Target, late endosomal/lysosomal adaptor and MAPK and MTOR activator 4 from a mollusc (possibly a single domain): MAAHGIDRIPDSLGFLVLTEDGAVISSGGQLENDEVTATKITKLVHTAYNIPVTADKKDVMKRLLVVLNDVVFVITVSQHKIFVSKRIYNPQDPVPA

Starting antibody Fv: VH: QVQLQQSGPRLVRPSQTLSLTCAISGDSLTSDSRSWSWIRQSPSRGLEWLGRTLYVDKWSDDYAVSVKSRITVNPDTSRNQFTLQLNSVTPEDTALYYCARPNYKEKHGSYFFLYWGQGTLVTVSS VL: QSALTQPASVSGSPGQSITISCTGTSSDVGTELKVSWYQQHPDKAPKVLLYEVNKRPSGVSSRFSGSKSGNTASLTISGLQAEDQADYHCSSLDIESFLVFGGGTKLTVL

The site spans a target stretch from Val17 to Ser27, including the acidic loop residues Glu20 and Asp21, a helical face from Glu35 to Asn50, and a patch around His80, Lys81 and Phe83. Binder residues are always marked heavy or light, and all others are the target's. Numbering runs sequentially along each chain. All structures and binding effects are computed rather than measured, and may be mistaken.

The first candidate is light G30V in CDR-L1. The starting design has no reliable pose, so the glycine's contacts are unknown. The change makes predicted binding weaker. The pose stays uncertain and offers no explanation.

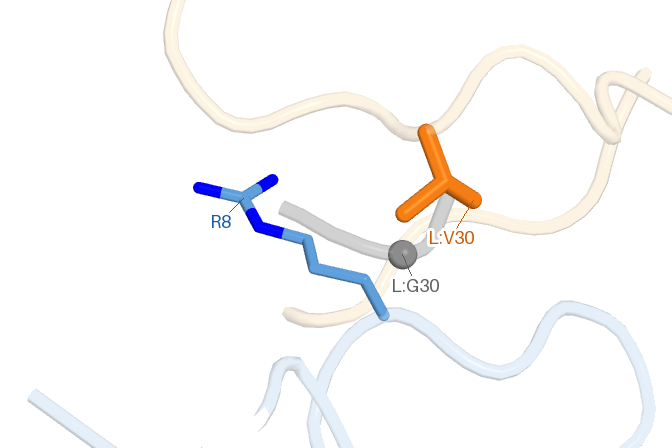
Light G30V near target Arg8, with the old binder laid onto the new pose, the old residue in gray, the new in orange and the target in blue. These views use one predicted model apiece and draw its polar contacts as dashes; the text counts only contacts that most of the models share.

Heavy S60Y replaces a CDR-H2 serine whose partners are likewise unknown. This candidate is predicted to bind more loosely than the start. Again there is no dependable pose to interpret.

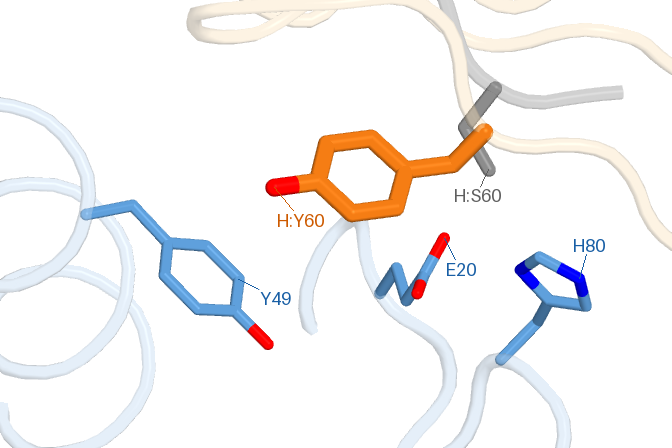
Heavy S60Y with target Glu20, Tyr49 and His80.

Heavy D57Y changes another CDR-H2 residue with no assignable contacts. It greatly boosts predicted binding, and the candidate becomes the parent sequence, on which further changes are made. The tyrosine lies against Tyr49, suggesting that aromatic packing helps settle the binder on the helix.

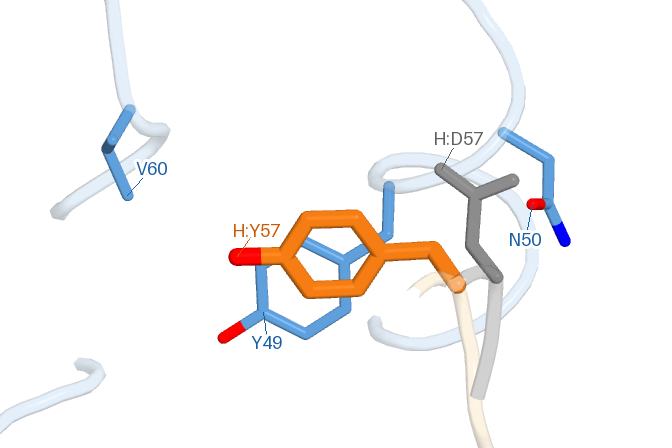
Heavy D57Y with target Tyr49, Asn50 and Val60.

The binder is next altered by heavy Y57N, replacing the ring that meets Tyr49. Its modelled grip is loosened considerably. The asparagine rests against Asn50 instead, and heavy Asp62 loses a hydrogen bond to His80. Both asparagine and aspartate probably lack the broad surface that suits Tyr49.

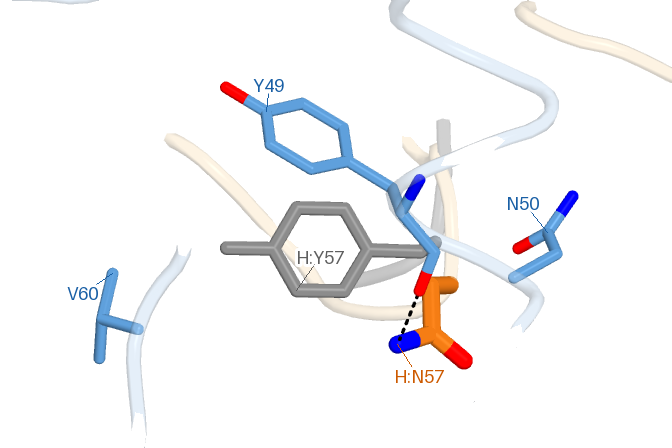
Heavy Y57N with target Tyr49, Asn50 and Val60.

Heavy E106H changes a CDR-H3 glutamate with no persistent target contact. It makes predicted binding little different and is not kept. Histidine finds no steady partner either, which may explain the tolerance.

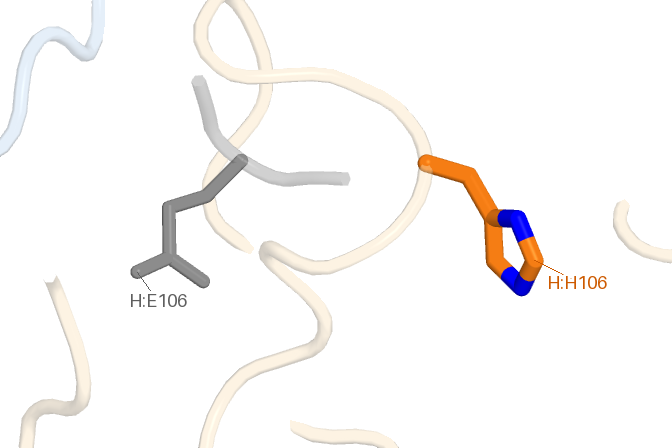
Heavy E106H, with the old binder laid onto the new pose.

Heavy S35H enlarges a CDR-H1 serine that just reaches Asp21. The candidate is expected to bind much more loosely. Histidine packs against Asp21 and hydrogen-bonds to it, but the pose shifts: heavy Arg52 moves its salt bridge from Asp21 to Glu20, and heavy Leu54 leaves Asp21. The added bulk seems to displace a better arrangement.

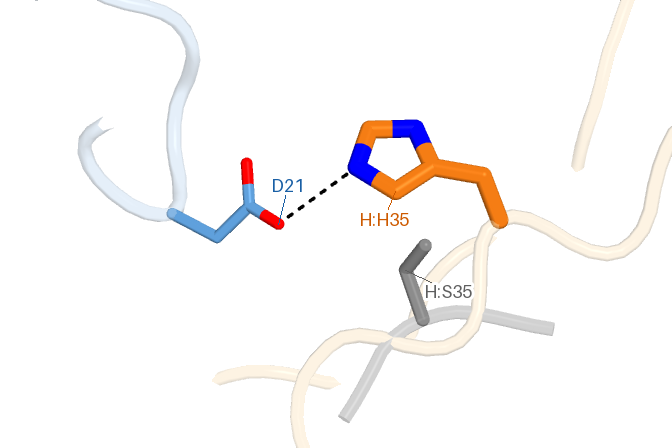
Heavy S35H with target Asp21.

Light K34L replaces a CDR-L1 lysine that grazes Val24 and Asn33. It sharply reduces predicted binding, and no reliable pose remains. A long polar side chain may be needed beside Asn33, though such faint contacts hardly explain the size of the loss.

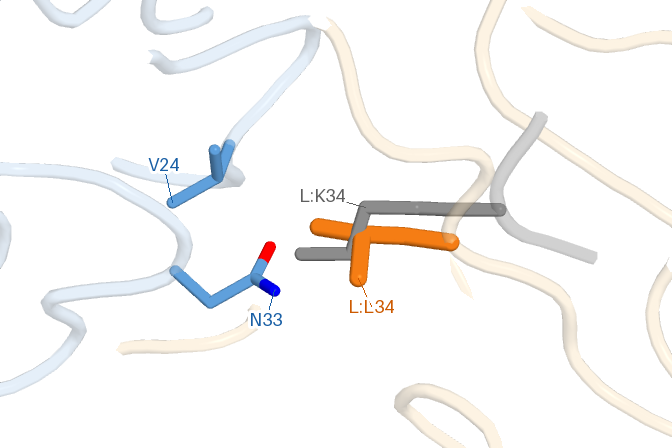
Light K34L with target Val24 and Asn33.

Heavy K107G/G109S alters CDR-H3, where the lysine brushes Glu35 and Thr39 and the glycine shares a backbone hydrogen bond with Val24. The modelled grip is tightened, and both changes enter the parent sequence. Heavy Gly107 bonds backbone to backbone with Gly22, while heavy Ser109 bonds to the Val24 backbone. Hydrogen bonds also form from heavy Tyr104 to Asp21 and heavy Glu106 to Thr39, although light Lys55 loses its salt bridge to Glu35 and heavy Asp62 its bond to His80. The loop probably fits the target's main chain more closely, but neither change can be credited alone.

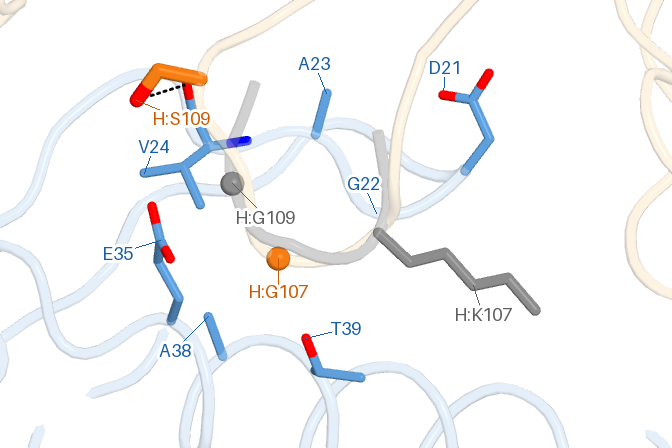
Heavy K107G/G109S with target residues including Gly22, Val24, Glu35 and Thr39.

Heavy G107H puts a side chain back on the residue now bonded to Gly22. It makes computed binding weaker. Histidine only skims Glu35, and the Gly22 bond disappears, as does a bond from heavy His108 to Glu35. The light Lys55 salt bridge returns, but apparently cannot make up for the fit that glycine allows.

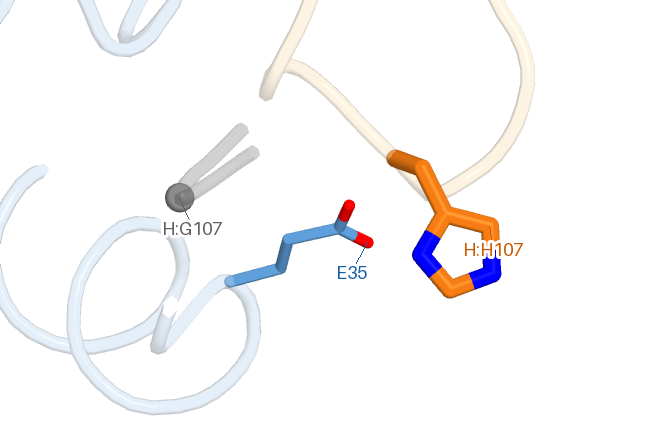
Heavy G107H near target Glu35, with the old binder laid onto the new pose.

Light D94V replaces a CDR-L3 aspartate in marginal contact with Ile25. The candidate is predicted to bind more tightly and becomes the parent sequence. Valine only grazes Ile25 and Lys81. Hydrogen bonds appear from the light Ser97 backbone to Lys81 and from heavy Tyr111 to Asp21, while light Ile95 leaves Lys81. Removing a charge beside nonpolar Ile25 may help, as may the way valine shapes the loop.

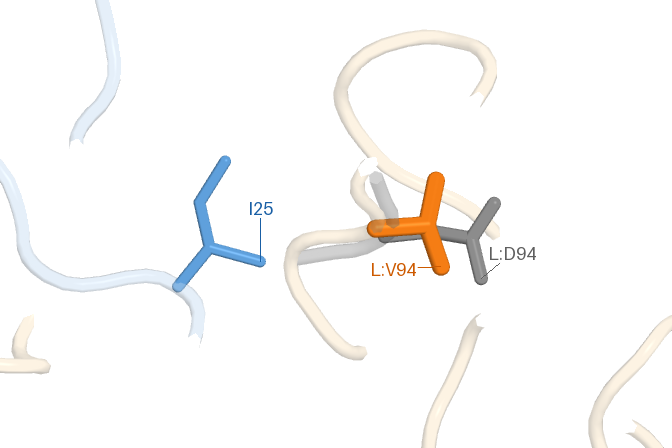
Light D94V with target Ile25.

Heavy V56H changes a CDR-H2 valine nestled against Glu20, Asp21 and His46. It greatly reduces predicted binding. The binder can no longer be placed with confidence, perhaps because the ring is too large for this space.

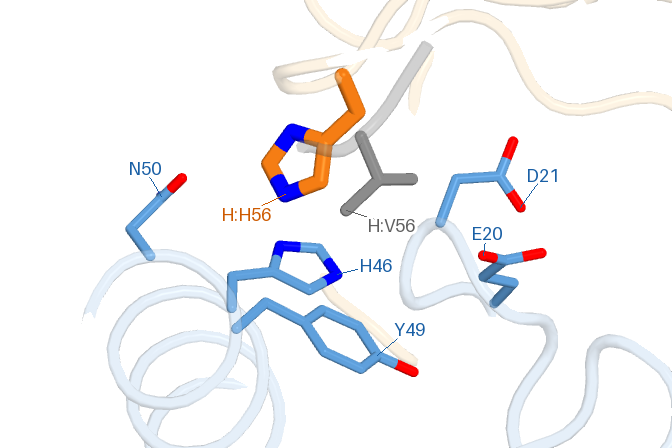
Heavy V56H laid onto the earlier pose, with target residues including Glu20, Asp21 and His46.

Light L93M/I95F alters two CDR-L3 residues, the leucine lying on Thr19 and Ile25 and the isoleucine on Val17 and Phe83. The computed grip is loosened markedly. Methionine meets Ala23 instead. Phenylalanine keeps the isoleucine's partners and adds His4 and Lys81, and its backbone bonds to Lys81 as that of light Ser97 lets go. The new contacts may come at the cost of the loop's fit, though the two changes cannot be separated.

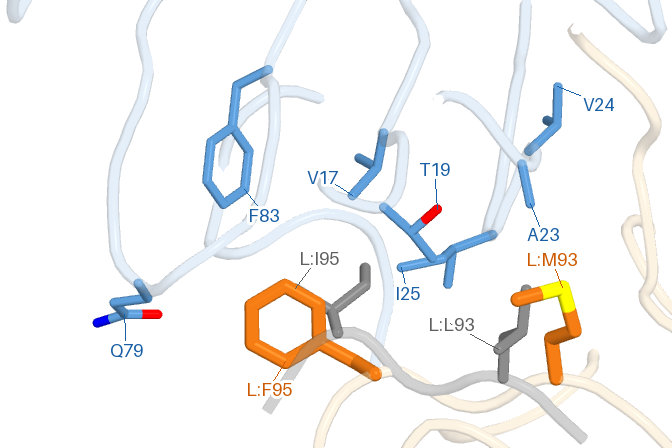
Light L93M/I95F with target residues including Val17, Thr19, Ala23, Ile25 and Phe83.

Heavy R34N/light V94L replaces a CDR-H1 arginine that skims Asp21 and His46, and the valine beside Ile25 and Lys81. The pair makes predicted binding much weaker. Asparagine has no lasting contact, leucine only brushes Ile25, and light Ser97 loses its bond to Lys81. Lost positive charge near Asp21, a disturbed CDR-L3, or both could be responsible.

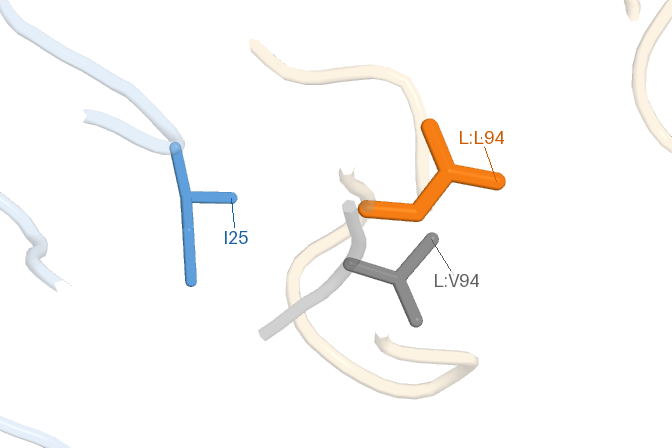
Light V94L with target Ile25.

Light L93V shortens the leucine that covers Thr19 and Ile25. This candidate is expected to bind far more loosely. Valine keeps Ile25 but misses Thr19, as methionine did, suggesting that leucine's length and branching let it span both.

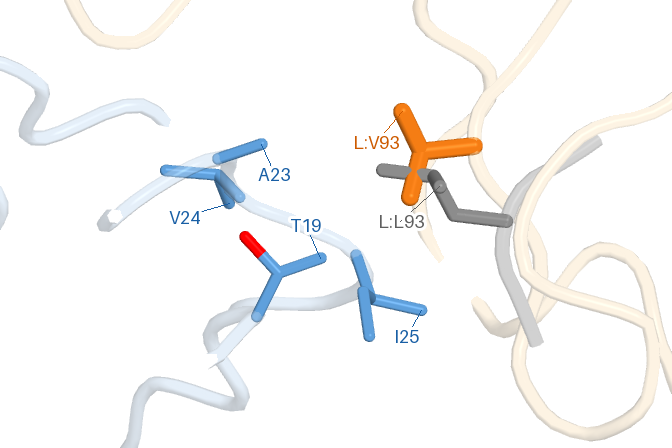
Light L93V with target Thr19, Ala23, Val24 and Ile25.

Heavy Y104R replaces a CDR-H3 tyrosine that rests on Asp21 and bonds to its backbone. It reduces modelled binding. Despite the acidic surface, arginine finds no steady partner. Heavy Ser109 gains contacts with Val24 and Glu35, but the loop's backbone bonds to Gly22 and Thr39 vanish, so the ring probably helps hold CDR-H3 in position.

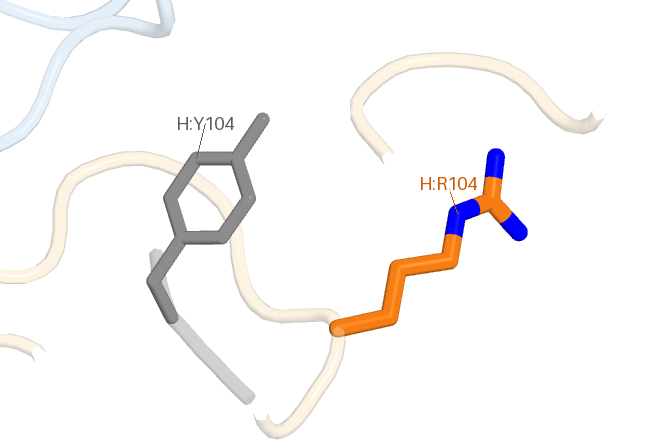
Heavy Y104R, with the old binder laid onto the new pose.

The binder is altered by light E32K, reversing a CDR-L1 charge that sits close to the target's own Glu32. Its predicted grip is loosened greatly. Lysine does form a salt bridge with target Glu32, but heavy Glu106 loses Thr39 and Thr42, and heavy Asp62 comes off His80. The local gain may be paid for in poorer seating of the heavy chain.

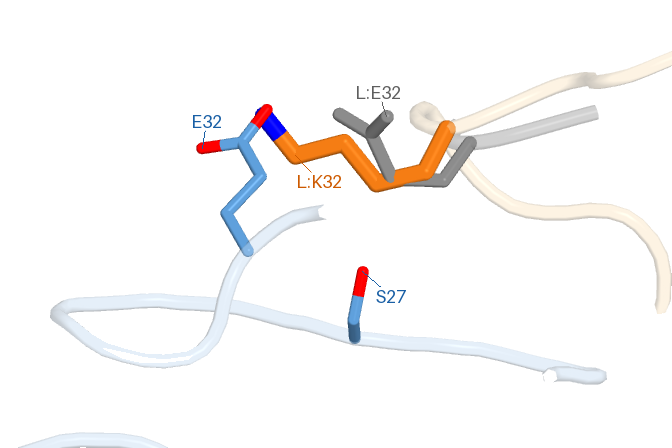
Light E32K with target Ser27 and Glu32.

Heavy G107A adds a methyl group to the glycine bonded to Gly22. It makes predicted binding much weaker. Alanine merely grazes Ala23, the Gly22 bond is gone, and heavy Glu106 again loses Thr39 and Thr42. Since small alanine and bulky histidine both lose the bond, the loop likely needs a conformation or closeness that glycine permits.

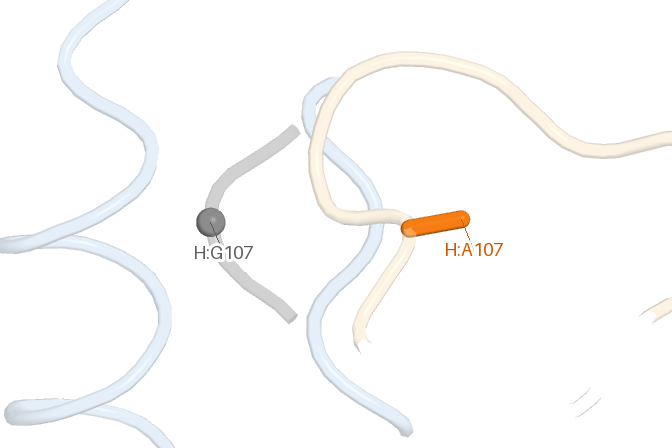
Heavy G107A, with the old binder laid onto the new pose.

The best design overall carries heavy D57Y/K107G/G109S and light D94V. It has a confidently modelled interface and is predicted to bind far better than the start.

Final sequence: VH: QVQLQQSGPRLVRPSQTLSLTCAISGDSLTSDSRSWSWIRQSPSRGLEWLGRTLYVYKWSDDYAVSVKSRITVNPDTSRNQFTLQLNSVTPEDTALYYCARPNYKEGHSSYFFLYWGQGTLVTVSS VL: QSALTQPASVSGSPGQSITISCTGTSSDVGTELKVSWYQQHPDKAPKVLLYEVNKRPSGVSSRFSGSKSGNTASLTISGLQAEDQADYHCSSLVIESFLVFGGGTKLTVL

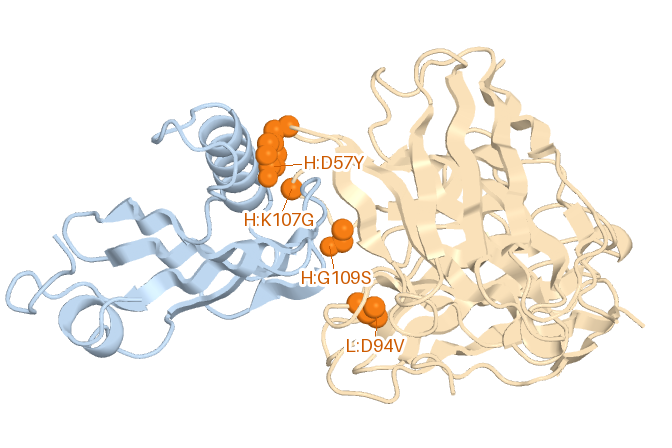
The final complex, with the target in pale blue, the binder in pale orange and side chains that differ from the start as orange spheres.

The predictions favor a binder that surrounds target Asp21, with a salt bridge from heavy Arg52, compact nonpolar packing from heavy Leu54 and heavy Val56, and hydrogen bonds from heavy Tyr104 and heavy Tyr111. They also favor an aromatic ring at heavy 57 against Tyr49, and glycine at heavy 107, alongside serine at heavy 109, so that CDR-H3 can bond to the backbone of Gly22 and Val24. On the light chain, branched nonpolar residues at 93 to 95 suit the patch of Val17, Thr19, Ile25 and Phe83, and light Lys34 supplies a hydrogen bond to Asn33.

The changes to avoid, on these predictions, are extra bulk at heavy 35, 56 or 107, loss of the tyrosine at heavy 57 or 104, a shorter side chain at light 93, a nonpolar one at light 34, and charge reversal at light 32. A new hydrogen bond or salt bridge should be weighed against the contacts it displaces elsewhere.